# Antibody mutations at an interface with phosphoglycerate mutase

The target was 2,3-diphosphoglycerate-dependent phosphoglycerate mutase from Bacillota.

Target sequence: MKMYIIRHGQTPWNARKCLQGRSDVDLNENGIYLAELTGKALRDVTFDMAFTSPLIRAKHTAQCILAGRKVPIIEDERLIEISFGIYEGCCYAEENRQVPQQWIENFFHAPQDYVAAPGGESLDDVEKRTRNFMEDICSRKELQDKTILVSTHGCALRGLLNSIRESNREDYWHGGVSKNCAVSIVTCNRGEKPVLVEENHIYY

Starting antibody Fv, with heavy chain (HC) and light chain (LC) each numbered sequentially: VH: QVQLKESGPGILQPSQTLSLTCSFSGFSVSLSDITVSWIRQPSGKGLEWLAHILPDDEKHYNPSLKSRLKISKDTSNNQVFLKITSVDTADTATYYCVQIGLDYWGQGTSVTVSS VL: DIVLTQSPGSLAVSLGQRATISCRASESLEKYSFNYLHWYQQKPGQPPKLLIYRATSRESGIPDRFSGSGSRTDFTLTINPVEADDVATYYCQQQTLFSSTFGAGTKLEIK

Computed backbone of the complex, before any changes:
């Protein structure tokens, strides 16, 4: 099995550096262009199916990459972004920060010290569901010879890749925060350990 | 927060080359990650798209003006450029640069091609 | 080339009434189950301001009295109720990776 794992295209909240989490914010027009350029670069890849986060920005990105090809797109709740609870929609950029400084610094730079916002998810919560997704999909007999598109979000994508690395919490952001439409490629064979072949590749 | 500012010659004569600069400030985005467009508007008339430059440096032009247009960018200085060769009085307009996705328009720069 | 035909060219509406502006495309603007047609408001001496993106979605900060409808080739901007601040020219736009086109505009006035 070969998985192409992508972070969704740009949204207005990405451009303003505002926390999105579970908020159902769609792509902006630049985000559509990034996804379309990525899809053009992957036009020779035959995708058998796609899994997407239920959030519109991830689903819309998958649609743009597939460019109207007749590929089944299946929503999977395990691919949804981390919930930021009461801080969703708040800007985290230094010049107009609307969240506690130490809390956001912990999220990006000291994830071992990150505590979920009220109504939000911990990094343990994200890792549990993304690991479950990887283990489930990689174990499916019917998918072993298939090429799969996976459309998800920045924090959830790290959870998926960290399920392969056996990394500790301190290294949650190893490989960095993926750019919009960055593509990571994983191969997994039943009974064997998954292999990260490509990480955060940009086609635009 | 992000600000776009157009600059240009103000006035030029027929047959000259119009050179326009769009400068970006107040950054949360890189020019390698965004699409920038040039659009013009003659006084009291409609909007006309001229060109855009994509994140991967791919360029597209209005077909009716394509032979006279050149768009480019300098990512290190956060600038986008447009040249229009062989101008005439029909090129008199307000010129806008636009960041696609945030709906950020510059204030526009007025260009007059005097006879 | 995609041509956008706006109608009417100008429109005079009483305060509190409904204004309806049409935009017709020479070919379908539907892609990925979305319609890539946008509506702008422009007041004199100002750059255009986005109102509606992808036919039906209001931009952040745009009042509920602005709405977009339509699909494929036929689109409508509705302003209901019209207020004095709505005196402007309205443009439809289509936009792709390869090109962008504007309608000729519709001037809205209060009668």
């Amino acid at each position: 099995m070969k998985m192409y794992i992508i972070r969704h295209g740009q949204t207005p909240w990405n451009a303003r550096k505002c926390l999105q989490g579970r908020s159902d914010v769609d792509l902006n027009e630049n985000g559509i262009y990034l996804a379309e350029l990525t899809g053009k670069a992957l036009r020779d890849v035959t995708f058998d199916m796609a899994f997407t986060s239920p959030l519109i920005r991830a689903k819309h990105t998958a649609q743009c990459i597939l460019a109207g090809r007749k590929v089944p797109i299946i929503e999977d709740e395990r691919l949804i972004e981390i919930s930021f609870g009461i801080y969703e929609g708040c800007c985290y950029a230094e010049e107009n920060r609307q969240v506690p400084q130490q809390w956001i610094e912990n999220f990006f730079h000291a994830p071992q010290d990150y505590v979920a916002a009220p109504g939000g998810e911990s990094l343990d919560d994200v890792e549990k569901r993304t690991r479950n997704f990887m283990e489930d999909i990689c174990s499916r007999k019917e998918l072993q010879d298939k090429t799969i598109l996976v459309s998800t979000h920045g924090c959830a994508l790290r959870g998926l890749l960290n399920s392969i690395r056996e990394s500790n919490r301190e290294d949650y952001w190893h490989g960095g925060v993926s750019k919009n439409c960055a593509v990571s490629i994983v191969t997994c064979n039943r009974g064997e350990k998954p292999v990260l072949v490509e990480e955060n590749h940009i086609y635009y | 927060q992000v600000q776009l500012k157009e600059s240009g010659p103000g006035i030029l004569q027929p047959s000259q080359t119009l050179s326009l600069t769009c400068s970006f400030s107040g950054f949360s985005v890189s020019l390698s990650d965004i699409t920038v467009s040039w659009i013009r508007q003659p006084s009291g008339k409609g909007l006309e798209w001229l060109a855009h430059i994509l994140p991967d440096d791919e360029k597209h032009y209005n077909p009716s003006l394509k032979s006279r247009l050149k768009i480019s960018k300098d990512t290190s200085n956060n600038q986008v450029f447009l040249k229009i060769t062989s101008v005439d009085t029909a090129d008199t307009a307000t010129y806008y640069c636009v960041q696609i996705g945030l709906d950020y328009w510059g204030q526009g720069t007025s260009v007059t091609v005097s006879s | 080339d995609i041509v956008l035909t706006q109608s009417p060219g100008s429109l005079a509406v009483s305060l509190g009434q409904r204004a309806t502006i049409s935009c017709r495309a020479s070919e379908s603007l539907e892609k990925y189950s979305f319609n890539y047609l946008h509506w702008y408001q422009q007041k004199p001496g100002q750059p255009p301001k986005l109102l509606i993106y992808r036919a039906t979605s209001r931009e952040s900060g745009i009042p509920d009295r602005f709405s977009g409808s339509g699909s494929r080739t036929d689109f409508t901007l509705t302003i209901n109720p019209v207020e004095a601040d709505d005196v402007a020219t309205y443009y439809c736009q289509q936009q792709t990776l390869f090109s962008s086109t504007f309608g000729a505009g519709t001037k809205l006035e209060i009668k």

All structures and effects on binding described here were computed, and none was measured by experiment.

## HC p.Asp56Asn

Predicted binding was improved by HC p.Asp56Asn, in CDR-H2. Aspartate and asparagine both rested against target Leu37 and Tyr204, so the contacts did not explain the gain. A neutral amide may have been easier to bury beside these largely nonpolar groups than a carboxylate. The mutant became the parent sequence, the best design so far and the basis for the next comparison.

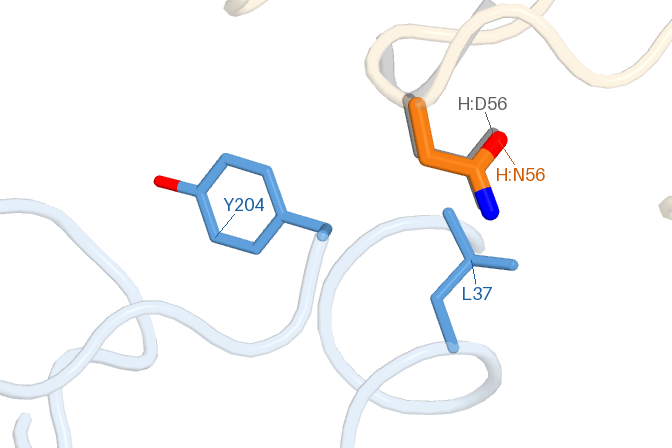
HC p.Asp56Asn beside target Leu37 and Tyr204, with the old side chain gray, the new one orange and target residues blue. Throughout, dashed lines are the polar contacts of just the one model drawn; some don't hold up in repeat predictions, and the text doesn't count them.

## LC p.Tyr32Gln

LC p.Tyr32Gln ranked lower and was discarded. This CDR-L1 tyrosine had donated a hydrogen bond to target Glu36 while lying against that residue, Gln63, Cys64 and Ala67. Glutamine kept only the Gln63 contact, suggesting that a flexible polar chain could not replace the broad ring and its hydroxyl.

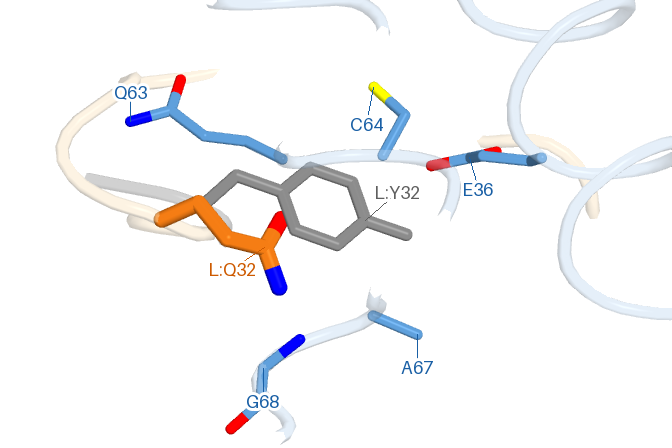
LC p.Tyr32Gln with target Glu36, Gln63, Cys64 and Ala67.

## LC p.Phe34Trp

With LC p.Phe34Trp, also in CDR-L1, predicted binding was essentially unchanged. Tryptophan preserved the packing against target Ile56 and His60 and added a hydrogen bond to Gln63. The larger ring was accommodated without evident benefit, and phenylalanine stayed.

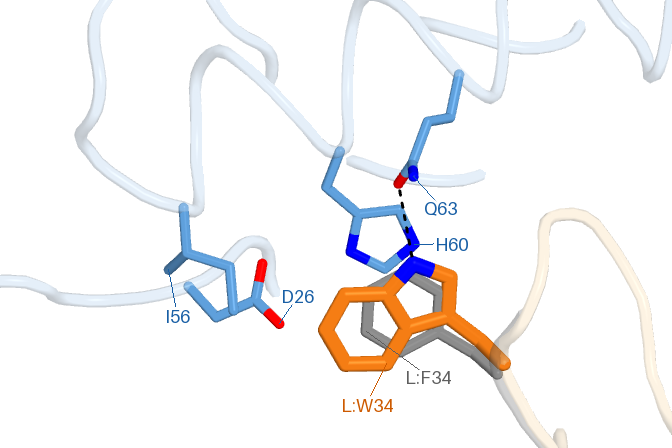
LC p.Phe34Trp with target Ile56, His60 and Gln63.

## LC p.Tyr32Phe + LC p.Leu97Phe

The combination LC p.Tyr32Phe + LC p.Leu97Phe was far inferior by the score. Without the hydroxyl, LC Phe32 still touched target Gln63 and Cys64 but lost Glu36 and Ala67. In CDR-L3, leucine had nestled against target Tyr33, Glu36 and Leu37, whereas phenylalanine found no stable partner. Either loss could have contributed, and neither mutation was kept.

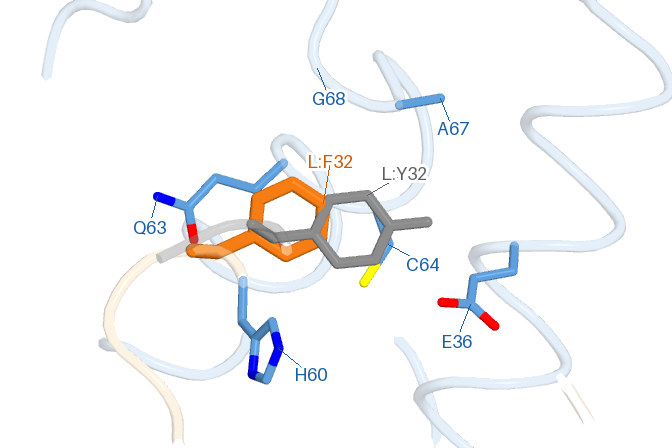
LC p.Tyr32Phe with target Glu36, Gln63, Cys64 and Ala67.

## HC p.Thr35Tyr

HC p.Thr35Tyr greatly reduced predicted binding and was rejected. The CDR-H1 threonine had formed both backbone and side-chain hydrogen bonds with target Asn30. Tyrosine retained contact with target Tyr33 but lost those bonds, and HC Ile100 parted from target Glu29. The ring was probably too bulky for this close polar fit, despite new contacts elsewhere.

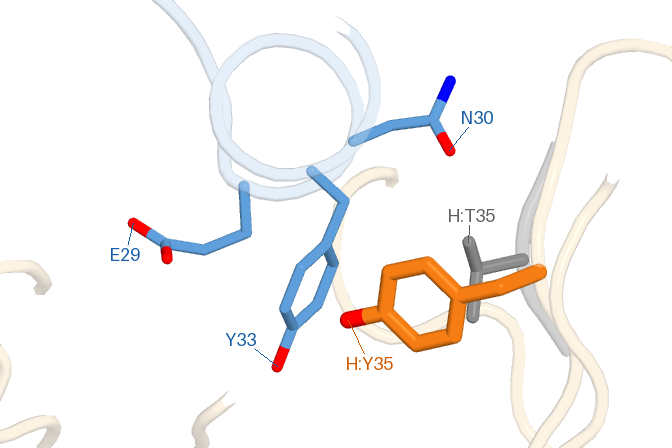
HC p.Thr35Tyr with target Glu29, Asn30 and Tyr33.

## HC p.His52Arg + LC p.Arg54Tyr

The mutant HC p.His52Arg + LC p.Arg54Tyr ranked far below the parent sequence. In CDR-H2, arginine leaned on target Tyr33, which histidine had only grazed. In CDR-L2, tyrosine kept the contacts with target Ile32 and His60 and exchanged a hydrogen bond to the Leu27 backbone for one to the Asn28 backbone. It could not reproduce the salt bridges to target Asp26 and Glu29. Lost charge pairing was a plausible cause, although the mutations were not separated. Both were dropped.

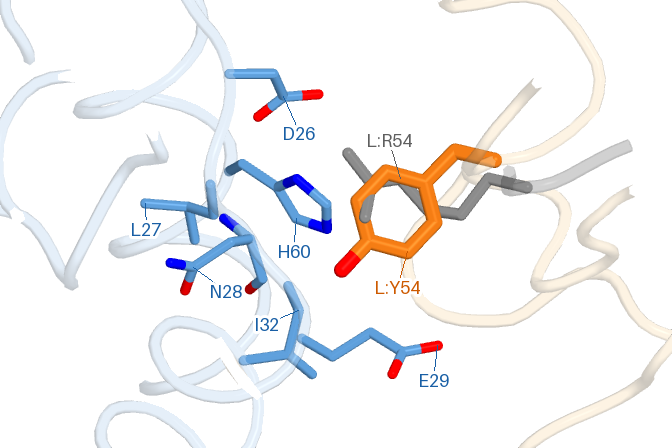
LC p.Arg54Tyr with target Asp26, Leu27, Asn28, Glu29, Ile32 and His60.

## LC p.Phe34Leu

LC p.Phe34Leu ranked about level with the parent sequence and was not adopted. Leucine reached target His60 but no longer Ile56, and LC Arg54 slipped away from His60. An aromatic ring therefore appeared dispensable here.

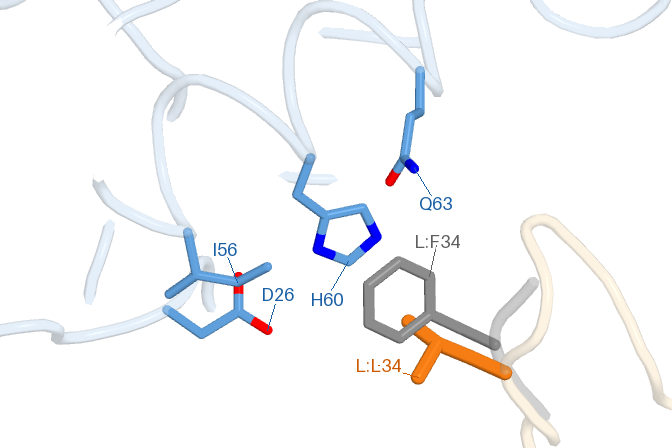
LC p.Phe34Leu with target Ile56 and His60.

## LC p.Tyr36Asp

Predicted binding was reduced by LC p.Tyr36Asp, so this CDR-L1 tyrosine was retained. It had covered target Ile32 and hydrogen-bonded to His60, while aspartate merely brushed Ile32. LC Ser33 picked up a hydrogen bond to target His60, apparently without making up the loss. A negative charge near target Glu29 may also have been unfavorable.

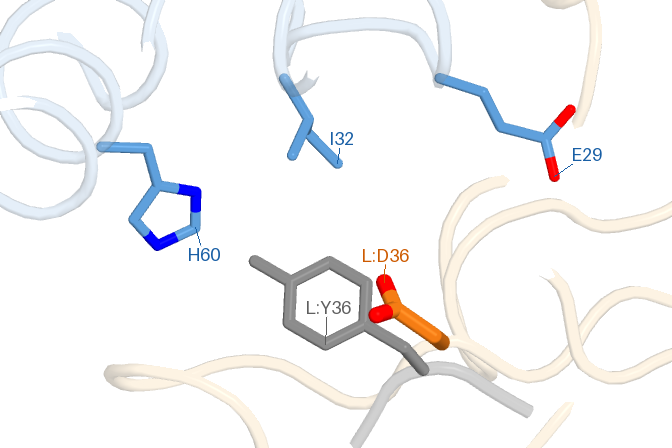
LC p.Tyr36Asp with target Glu29, Ile32 and His60.

## LC p.Leu97Ile

LC p.Leu97Ile made no appreciable difference to the ranking, and leucine remained. Isoleucine held on to target Tyr33 but gave up Glu36 and Leu37, while HC Thr35 lost its side-chain hydrogen bond to target Asn30. These particular contacts seemed to matter little.

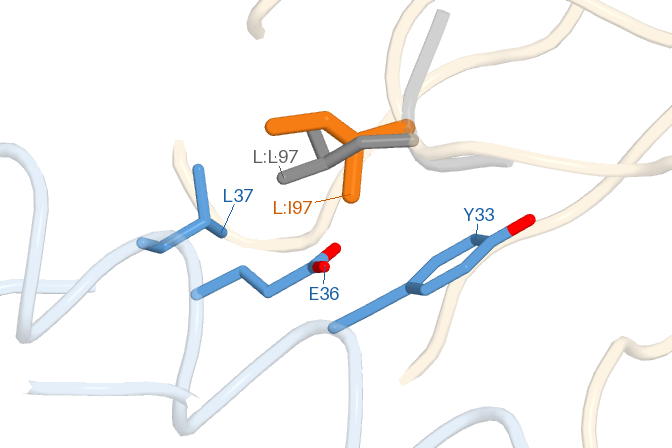
LC p.Leu97Ile with target Tyr33, Glu36 and Leu37.

## LC p.Phe34Arg + LC p.Thr56Ser

LC p.Phe34Arg + LC p.Thr56Ser was superior by the score and became the parent sequence. Arginine preserved the packing against target Ile56 and His60, adding a hydrogen bond to Gln63 and a salt bridge to Asp26. Neither threonine nor serine at LC position 56, in CDR-L2, engaged the target consistently. Because tryptophan had bonded to Gln63 without benefit, the positive charge was an attractive explanation, but the gain belonged to the pair.

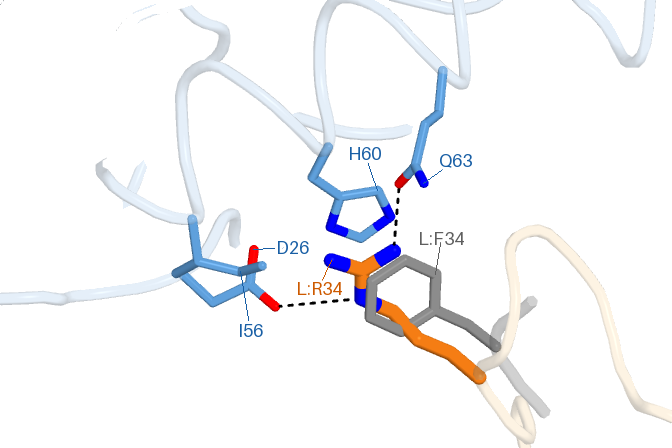
LC p.Phe34Arg with target Asp26, Ile56, His60 and Gln63.

## HC p.Asn56Tyr

HC p.Asn56Tyr left predicted binding about the same, and asparagine was kept. Tyrosine stayed against target Tyr204 and traded Leu37 for Ile202. HC Asp33 gained a backbone hydrogen bond to target Gln10, but the salt bridges from HC Glu58 to target Lys40 and from LC Arg34 to target Asp26 disappeared. Gains and losses may have cancelled.

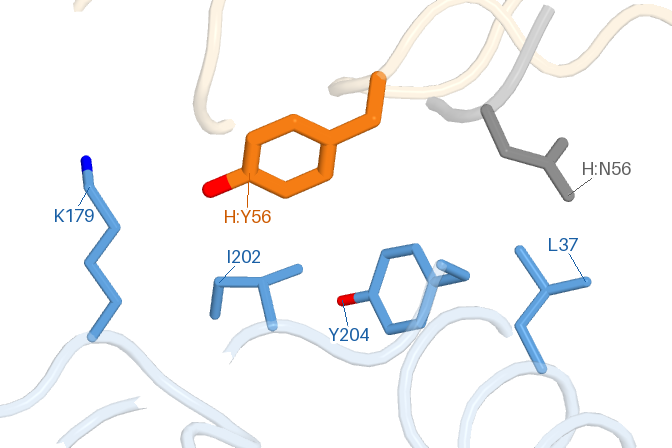
HC p.Asn56Tyr with target Leu37, Ile202 and Tyr204.

## LC p.Tyr32Asn

The LC p.Tyr32Asn mutant was inferior by the score and was set aside. Like glutamine, asparagine touched only target Gln63, forfeiting the Glu36 hydrogen bond and the Cys64 contact. Neither amide seemed able to span this site as tyrosine did.

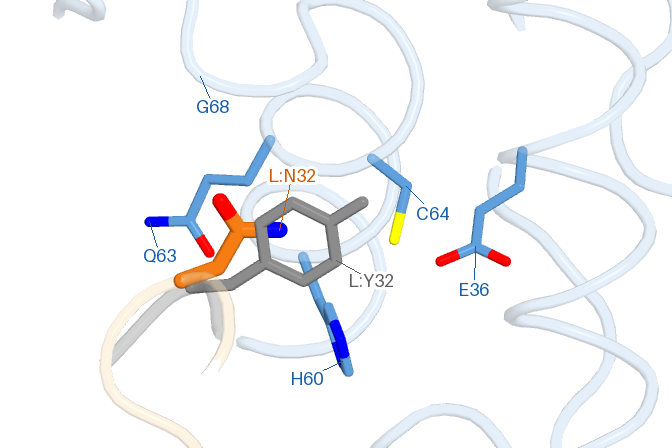
LC p.Tyr32Asn with target Glu36, Gln63 and Cys64.

## HC p.Asn56Asp + LC p.Arg34Phe

The double reversion HC p.Asn56Asp + LC p.Arg34Phe ranked much lower and was rejected. Aspartate kept the contacts with target Leu37 and Tyr204 but restored a charge beside them. Phenylalanine still met target Ile56 and His60 but lacked the polar links to Asp26 and Gln63. LC Ser56, the only remaining difference from the start, could not sustain the earlier gains alone.

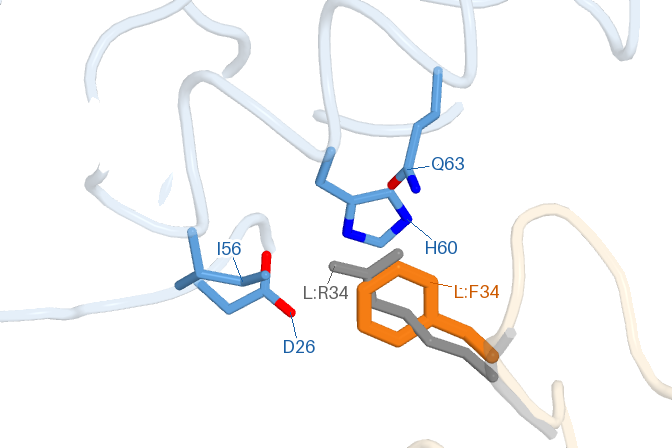
LC p.Arg34Phe with target Asp26, Ile56, His60 and Gln63.

## HC p.Leu102Met

HC p.Leu102Met, in CDR-H3, ranked higher and became the parent sequence. Leucine had reached only target Ala15, whereas methionine extended to Pro12 and Arg16 as well, probably because its unbranched, flexible chain could follow the helix surface. HC Phe27 also gained contact with target Glu95. The improvement came although HC Asn56 left target Leu37, and HC Glu58 and LC Arg34 lost their salt bridges, suggesting that these were not essential.

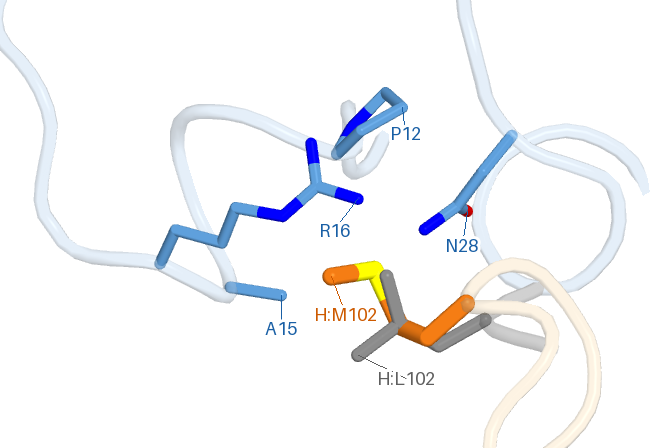
HC p.Leu102Met with target Pro12, Ala15 and Arg16.

## LC p.His38Tyr

Predicted binding was effectively unchanged by LC p.His38Tyr, in CDR-L1. Both rings lay against target Glu29, and tyrosine added a hydrogen bond to it, while HC Phe27 lost contact with target Lys17. The new bond may only have repaid the cost of displacing water from the carboxylate. Histidine was retained.

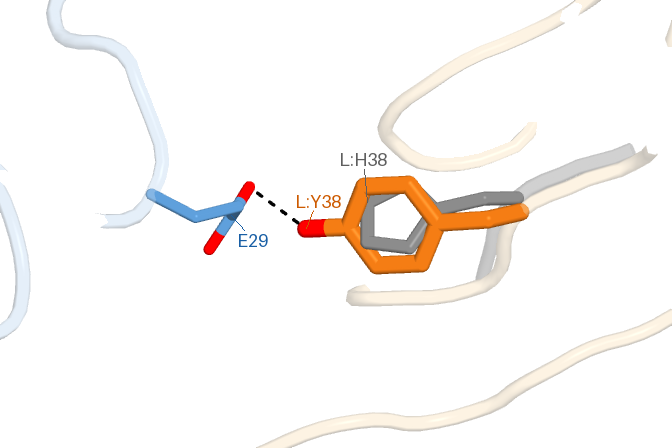
LC p.His38Tyr with target Glu29.

## HC p.Met102Trp + LC p.Gln95Tyr

HC p.Met102Trp + LC p.Gln95Tyr reduced predicted binding and was not carried forward. Tryptophan touched target Gln10 and Ala15 but abandoned Pro12 and Arg16. In CDR-L3, tyrosine pressed against target Glu29 and Tyr33, which glutamine had scarcely reached. The side-chain hydrogen bond from HC Thr35 to target Asn30 also vanished. The added bulk may have disturbed the fit, though neither mutation could be singled out.

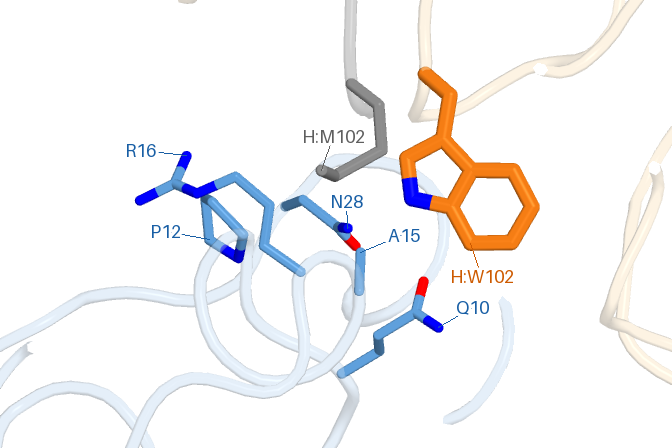
HC p.Met102Trp with target Gln10, Pro12, Ala15 and Arg16.

## HC p.Met102Ile + LC p.Gln95Leu

HC p.Met102Ile + LC p.Gln95Leu ranked lower, leaving the parent sequence in place. Isoleucine gave up methionine's packing and only skimmed target Ala15 and Asn28, while leucine made marginal contact with target Tyr33. The result was consistent with a need for reach at HC position 102, but the accompanying mutation prevented a firm assignment.

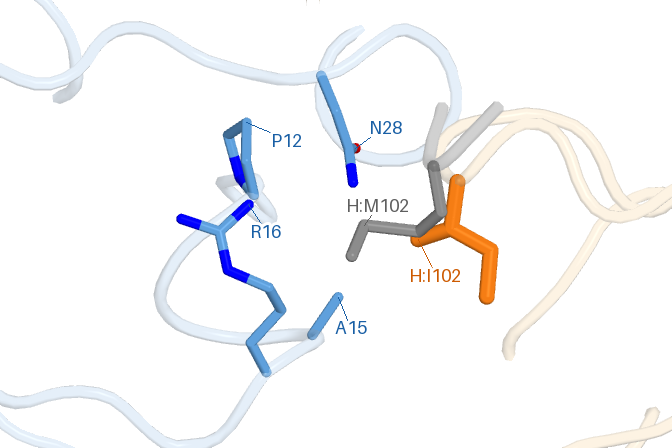
HC p.Met102Ile with target Pro12, Ala15, Arg16 and Asn28.

## The resulting antibody and what the target favored

The best design carried HC p.Asp56Asn + HC p.Leu102Met + LC p.Phe34Arg + LC p.Thr56Ser. It ranked far above the starting antibody, and its interface was predicted with confidence.

Final sequence: VH: QVQLKESGPGILQPSQTLSLTCSFSGFSVSLSDITVSWIRQPSGKGLEWLAHILPNDEKHYNPSLKSRLKISKDTSNNQVFLKITSVDTADTATYYCVQIGMDYWGQGTSVTVSS VL: DIVLTQSPGSLAVSLGQRATISCRASESLEKYSRNYLHWYQQKPGQPPKLLIYRASSRESGIPDRFSGSGSRTDFTLTINPVEADDVATYYCQQQTLFSSTFGAGTKLEIK

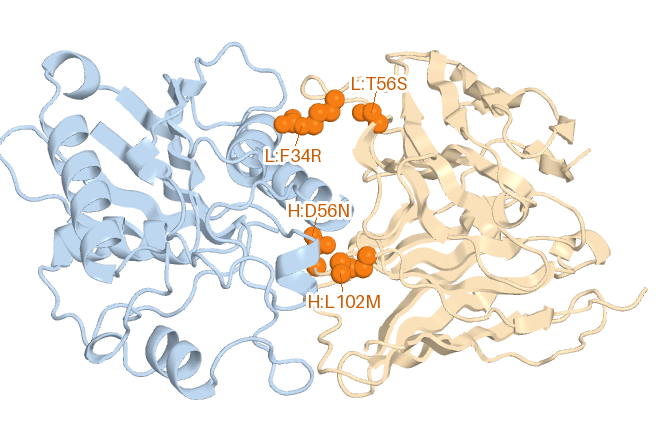
The whole final complex, with the target pale blue, the antibody pale orange and side chains differing from the start shown as orange spheres.

The predictions favored an interface centered on the target helix bearing Glu29, Asn30, Ile32, Tyr33, Glu36 and Leu37. Tyrosines at LC positions 32 and 36 combined broad packing with hydrogen bonds to target Glu36 and His60, respectively. Small, polar HC Thr35 suited target Asn30, and positively charged LC Arg54 complemented target Asp26 and Glu29.

Around this core, the models preferred a neutral residue at HC position 56 beside target Tyr204, and a long, flexible, nonpolar one at HC position 102 against target Pro12, Ala15 and Arg16. LC position 34 tolerated varied side chains near target His60 and Gln63, with arginine present in the best design, although its salt bridge did not persist. Leucine or isoleucine served at LC position 97.

The predictions argued against amides at LC position 32, aspartate at LC position 36 or HC position 56, and a bulky ring at HC position 35. Less directly, they discouraged removing the charge at LC position 54. An added hydrogen bond was not in itself enough to improve predicted binding.